A helical glutamate of the target, muconolactone Delta-isomerase, stands out at this site: in the starting antibody Fv model, it meets aromatic and basic side chains of the heavy chain at once. Beside it lie a short loop and another helix that mixes charged and hydrophobic residues. All structures and outcomes here are predictions, and no experiment supports the judgments of interface quality.

Target sequence: MEFLVRTVNNLPPDTPPERREELRRAERARARELREAGILKRLWRVPGTTGTVGLYEAADATELHDALASLPMFPWMTITVEPLATHPQEREA

Starting Fv: VH: QVQLQQSGPRLVRPSQTLSLTCAISGDSGGVLFTFWSWIRQSPSRGLEWLGRTVLRKLPRNDYAVSVKSRITVNPDTSRNQFTLQLNSVTPEDTALYYCARRAFGLLGESFHYWGQGTLVTVSS VL: QSALTQPASVSGSPGQSITISCTGTSSDVGRYDVVSWYQQHPDKAPKVLLYDVDKRPSGVSSRFSGSKSGNTASLTISGLQAEDQADYHCSSYTDNNEYVFGGGTKLTVL

Numbering is sequential along each chain. Binder residues carry the prefix VH or VL, and unprefixed residues belong to the target. Each step is compared with the reference, the best design so far.

## Step 1: VH 34 and 54

VH Thr34 to Lys with VH Val54 to Tyr is strongly disfavored by the calculation. In the reference, the CDR-H1 threonine rests against Glu33 and the CDR-H2 valine against Ala37. The variant cannot be placed reliably. Crowding by the larger side chains is plausible, but their effects are not separated.

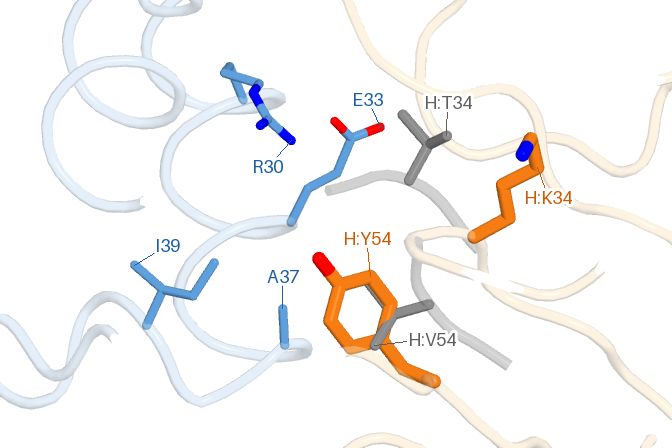
VH Thr34 to Lys and VH Val54 to Tyr, with old side chains gray, new ones orange, and target Arg30, Glu33, Ala37 and Ile39 blue. In every panel, a dashed line is a polar contact in that particular model; the text follows the consensus of the predictions, so the two can differ.

## Step 2: VH 106

VH Leu106 to Glu is computed to be neutral, so the reference stands. This CDR-H3 leucine only grazes Arg25, and the glutamate finds no lasting partner despite its complementary charge.

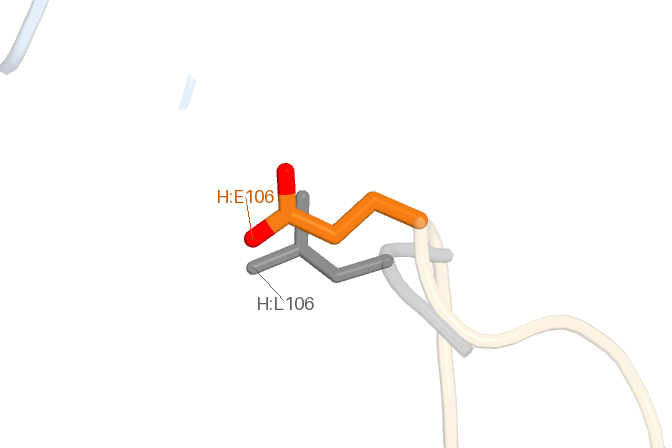
VH Leu106 to Glu, with the old binder overlaid on the new pose and no target residue close enough to draw.

## Step 3: VH 32 and 56

Combining VH Leu32 to Trp with VH Arg56 to Gln is expected to hurt. The leucine has a backbone hydrogen bond with Arg30. The CDR-H2 arginine hydrogen-bonds to the backbone of Ala37, Gly38 and Glu57, lies against Ile39 and forms a salt bridge with Glu63. No dependable pose remains, perhaps because glutamine lacks that charge and reach, though the tryptophan may contribute.

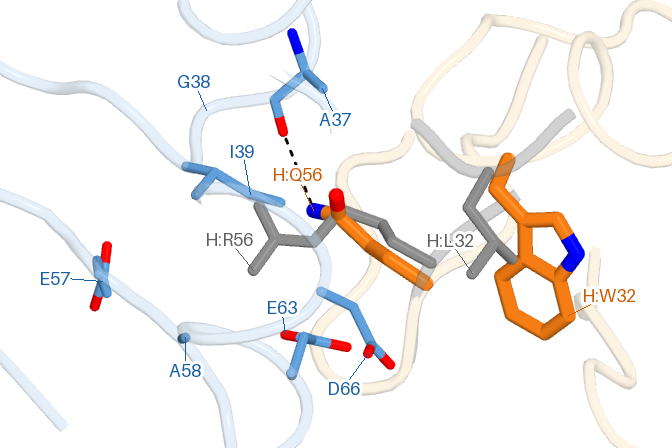
VH Leu32 to Trp and VH Arg56 to Gln, with target residues including Ala37, Gly38, Glu57, Glu63 and Asp66.

## Step 4: VH 56

The calculation strongly disfavors VH Arg56 to His. This substitution alone leaves the binding geometry uncertain. Histidine is shorter and mostly uncharged, so it probably cannot link the target's backbone to Glu63 as arginine does.

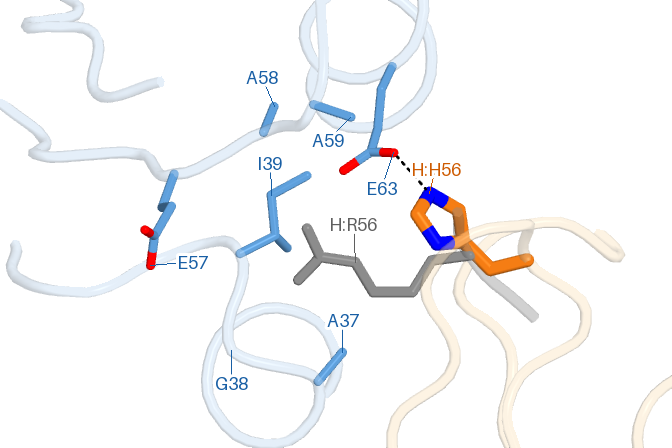
VH Arg56 to His, with target residues including Ala37, Gly38, Glu57 and Glu63.

## Step 5: VH 58

VH Leu58 to Tyr leaves the prediction about level and is not kept. Either side chain sits against Ala59, suggesting room for a ring here in CDR-H2. Elsewhere, VH Thr34 loses its packing with Glu33, as do VH Arg56 and VH Lys57 with Glu63, at no evident net cost.

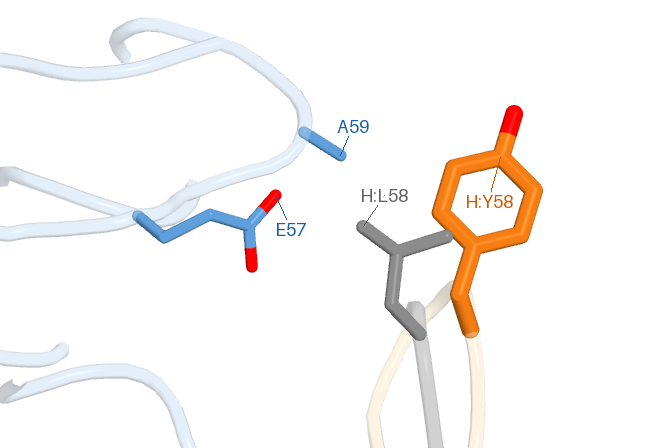
VH Leu58 to Tyr beside target Glu57 and Ala59.

## Step 6: VH 34

VH Thr34 to Tyr is expected to hurt. Threonine fits against Glu33, whereas the variant has no trustworthy placement. Together with step 1, this suggests little room for a large side chain.

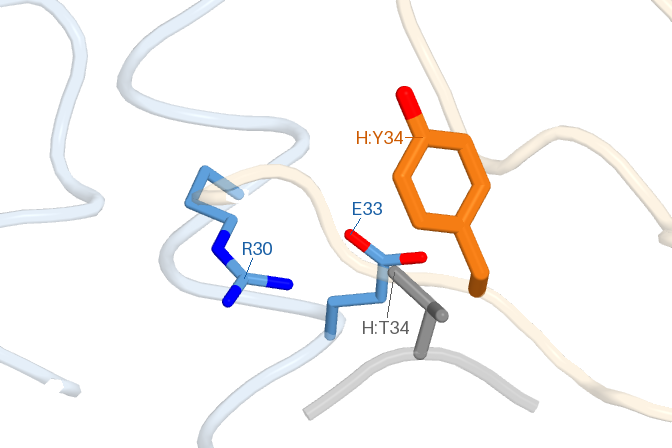
VH Thr34 to Tyr, overlaid on the earlier design's pose, with target Arg30 and Glu33.

## Step 7: VH 33 and 105

The pair VH Phe33 to Trp and VH Gly105 to Trp is disfavored. The phenylalanine nestles among Leu34, Ile39, Glu63, Asp66 and Ala67, while the glycine just brushes Ala29. The variant has no clear pose, and added bulk at either position could be responsible.

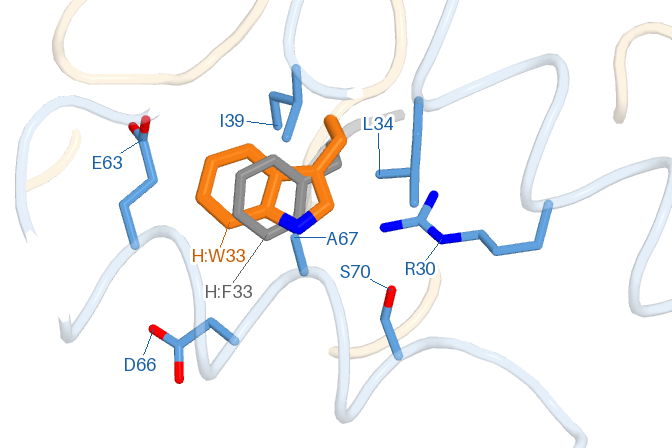
VH Phe33 to Trp among target residues including Leu34, Ile39, Glu63, Asp66 and Ala67.

## Step 8: VH 33

VH Phe33 to Arg is disfavored by the calculation, and the model settles on no reliable complex. Although Glu63 and Asp66 are nearby, the phenylalanine also covers Leu34, Ile39 and Ala67, a nonpolar surface that probably suits a charged group poorly.

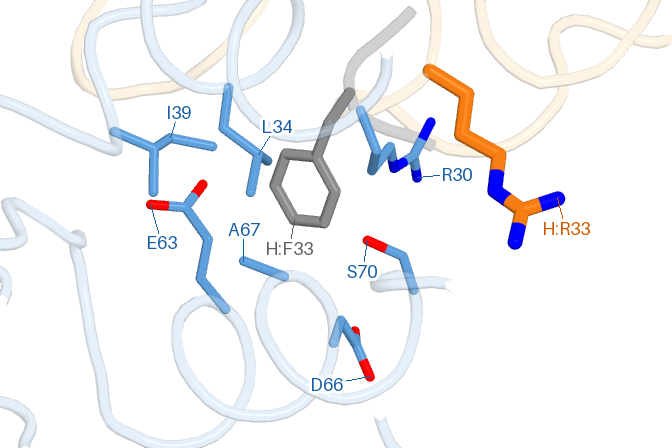
VH Phe33 to Arg, with target residues including Leu34, Ile39, Glu63 and Asp66.

## Step 9: VH 101

VH Arg101 to His is expected to help and becomes the reference. The CDR-H3 arginine makes only glancing contact with Glu33, and histidine has no persistent target contact. VH Thr34 also loses its packing with Glu33. These contacts do not explain the gain, which may come from the loop's own conformation.

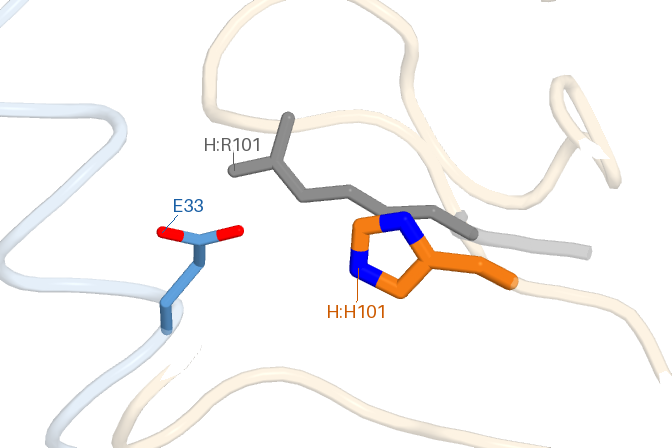
VH Arg101 to His near target Glu33.

## Step 10: VH 103

The calculation disfavors VH Ala103 to Val. Alanine lightly touches Glu33, valine holds no target contact, and VH Lys57 stops packing against Glu63. A branched side chain may constrain CDR-H3 unfavorably.

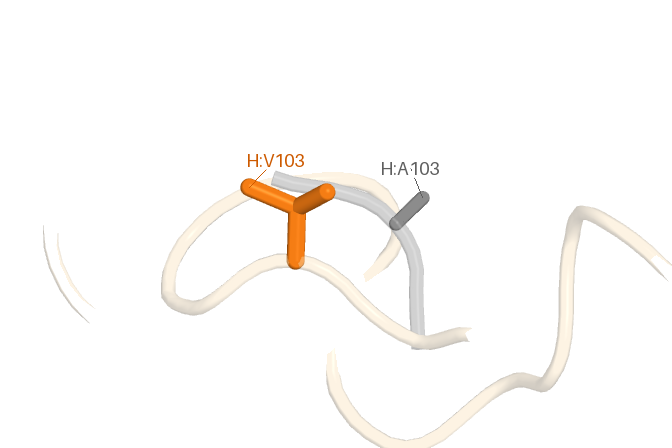
VH Ala103 to Val, with the old binder overlaid on the new pose and no target residue in range.

## Step 11: VH 106

VH Leu106 to Asp makes no appreciable computed difference and is set aside. Leucine now skims Ala29, and aspartate engages nothing consistently. As in step 2, the position appears peripheral.

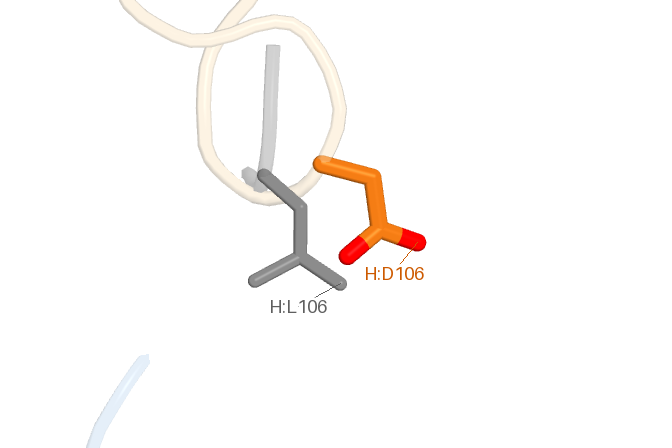
VH Leu106 to Asp, with the old binder superposed on the new pose and no target residue near enough to show.

## Step 12: VH 54

VH Val54 to Met is expected to hurt badly. Valine sits against the small Ala37, and with methionine no credible pose emerges. A snug space that rejects longer side chains would fit both this result and the tyrosine of step 1.

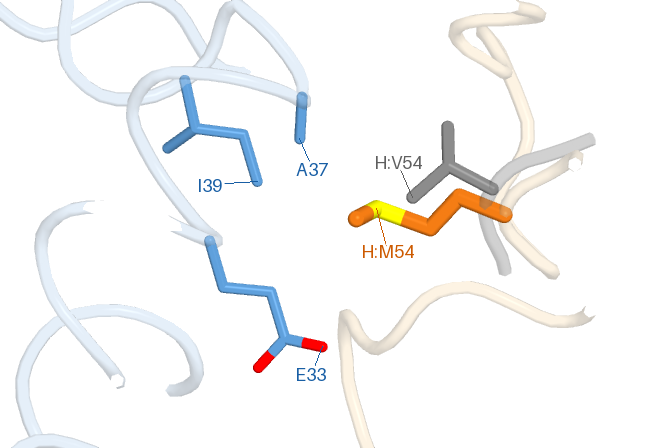
VH Val54 to Met with target Glu33, Ala37 and Ile39.

## Step 13: VH 103

VH Ala103 to Gly is favored by the calculation and is carried forward. The faint contact with Glu33 disappears and nothing replaces it. Glycine outranks alanine, which outranks valine, so the loop probably benefits from space or backbone freedom here.

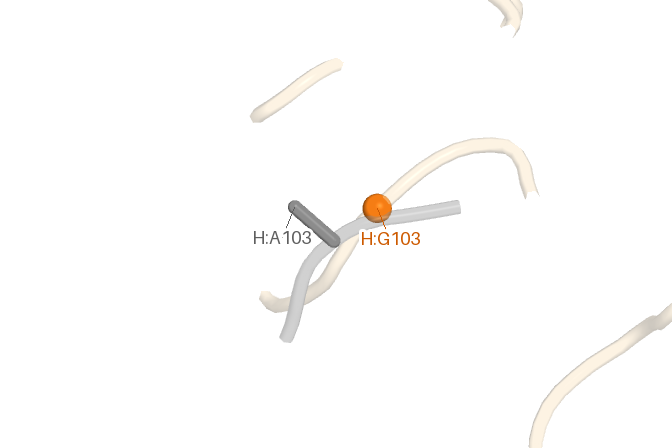
VH Ala103 to Gly, with no target residue close enough to draw.

## Step 14: VH 101

The reversal VH His101 to Arg is disfavored, so histidine stays. Neither residue holds a steady target contact, and new packing of VH Leu106 against Arg25 does not rescue the variant. The preference from step 9 persists, apparently for an indirect reason.

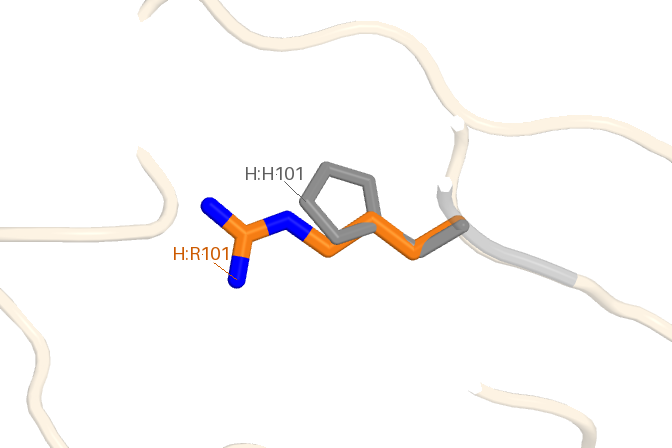
VH His101 to Arg, with no target residue within drawing range.

## Step 15: VH 34 and 104

Together, VH Thr34 to Ser and VH Phe104 to Leu are strongly disfavored. Serine keeps threonine's slight contact with Arg30 but not Glu33, while leucine packs against Glu33, which phenylalanine only grazes. VH Arg60 gains packing with Ala37, and VH Leu106 with Ala26. However, VH Arg56 loses its hydrogen bonds to Gly38 and Glu57 and its packing with Glu63. That disruption may explain the drop, though neither substitution can be singled out.

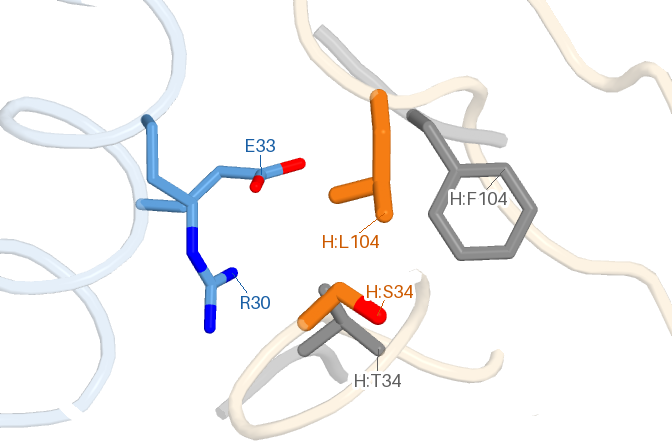
VH Thr34 to Ser and VH Phe104 to Leu with target Arg30 and Glu33.

## Step 16: VH 33 and 109

VH Phe33 to Ile with VH Glu109 to Ser is expected to help, and both enter the reference. The pose shifts, and isoleucine rests on Ala37 instead of phenylalanine's broad patch. In CDR-H3, serine removes a negative charge close to Glu36 and hydrogen-bonds to Arg32.

VH Arg52 gains packing and a salt bridge with Glu36, and VH Leu32 trades its bond to Arg30 for packing against Asp66. Packing is lost between VH Arg56 and Glu63 and between VH Leu106 and Ala29. Relief of charge repulsion is a plausible cause, but neither substitution is tested alone.

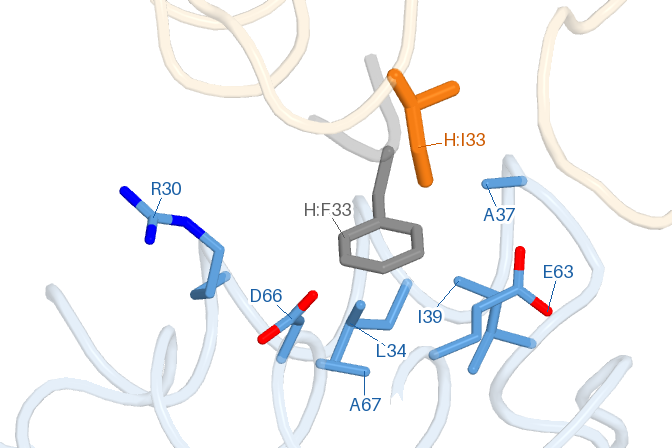
VH Phe33 to Ile among target residues including Leu34, Ala37, Ile39 and Asp66.

## Step 17: VH 104

VH Phe104 to Asp is expected to hurt. In the shifted pose, the ring lies across Arg30, Glu33 and Leu34. Aspartate keeps none of this, and VL Asn97 loses its packing with Glu36. Lost nonpolar surface and repulsion from Glu33 are likely reasons.

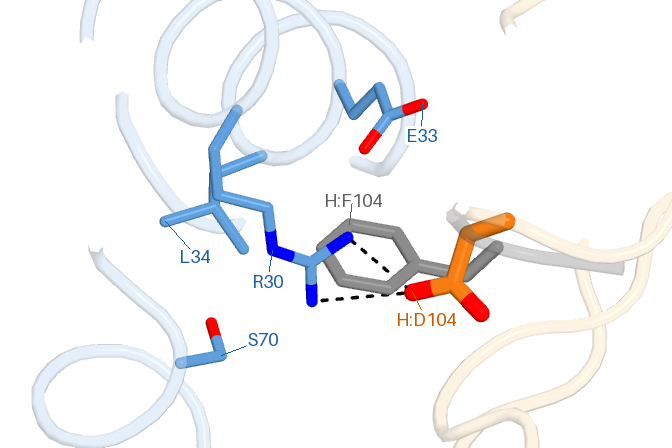
VH Phe104 to Asp with target Arg30, Glu33, Leu34 and Ser70.

## Step 18: VL 34

The calculation favors VL Val34 to Ser, which is kept. Both versions of this CDR-L1 residue lie against Arg32. With serine, Arg32 gains a backbone hydrogen bond with VL Asp33 and a salt bridge with VL Asp52, and no longer sits close to the like-charged VH Arg102. Glu36 gains a hydrogen bond from VH Ser109 but loses the VH Arg52 salt bridge and VL Asn97 packing. The smaller, polar side chain may let Arg32 settle among better partners.

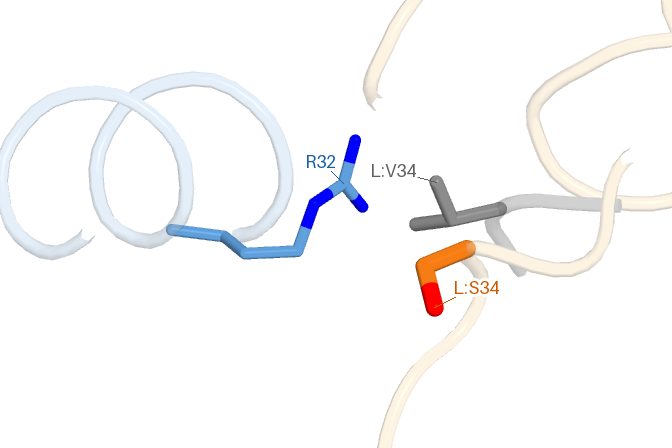
VL Val34 to Ser beside target Arg32.

## The resulting design

The best design overall is that of step 18, strongly favored over the start by the calculation and modelled with a confident interface. It carries VH Phe33 to Ile, VH Arg101 to His, VH Ala103 to Gly, VH Glu109 to Ser and VL Val34 to Ser.

Final Fv: VH: QVQLQQSGPRLVRPSQTLSLTCAISGDSGGVLITFWSWIRQSPSRGLEWLGRTVLRKLPRNDYAVSVKSRITVNPDTSRNQFTLQLNSVTPEDTALYYCAHRGFGLLGSSFHYWGQGTLVTVSS VL: QSALTQPASVSGSPGQSITISCTGTSSDVGRYDSVSWYQQHPDKAPKVLLYDVDKRPSGVSSRFSGSKSGNTASLTISGLQAEDQADYHCSSYTDNNEYVFGGGTKLTVL

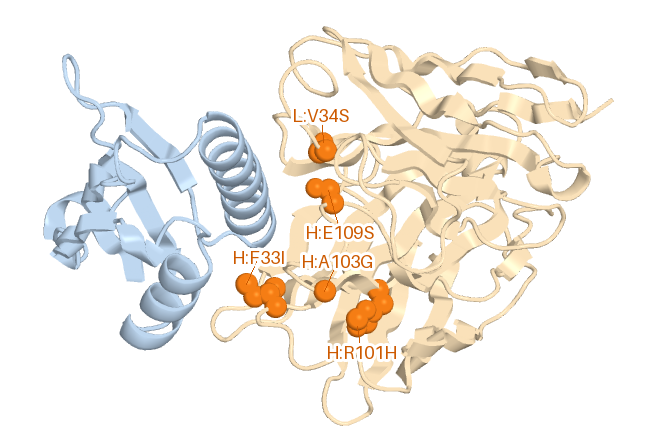
The whole final complex, with the target pale blue, the binder pale orange and side chains that differ from the start as orange spheres.

## What the target wants

The predictions favor a basic CDR-H2, with VH Arg56 joining the target's backbone to Glu63 and VH Lys57 pairing with Asp60. They favor compact VH Val54 against Ala37 and aromatic VH Phe104 across Arg30, Glu33 and Leu34. Around Arg32 and Glu36, they prefer small polar residues: VL Ser34, and VH Ser109 as tested alongside VH Ile33. In the final model, VH Arg102 pairs with Glu36 and VL aspartates meet Arg25, Arg28 and Arg32, though no substitution probes those binder residues. Within CDR-H3, VH His101 and VH Gly103 are preferred without steady target contact.

The calculations argue against replacing VH Arg56, enlarging VH 34, VH 54 or VH 103, and placing arginine at VH 33 or aspartate at VH 104. Tyrosine at VH 58 and acids at VH 106 are tolerated but bring no predicted gain.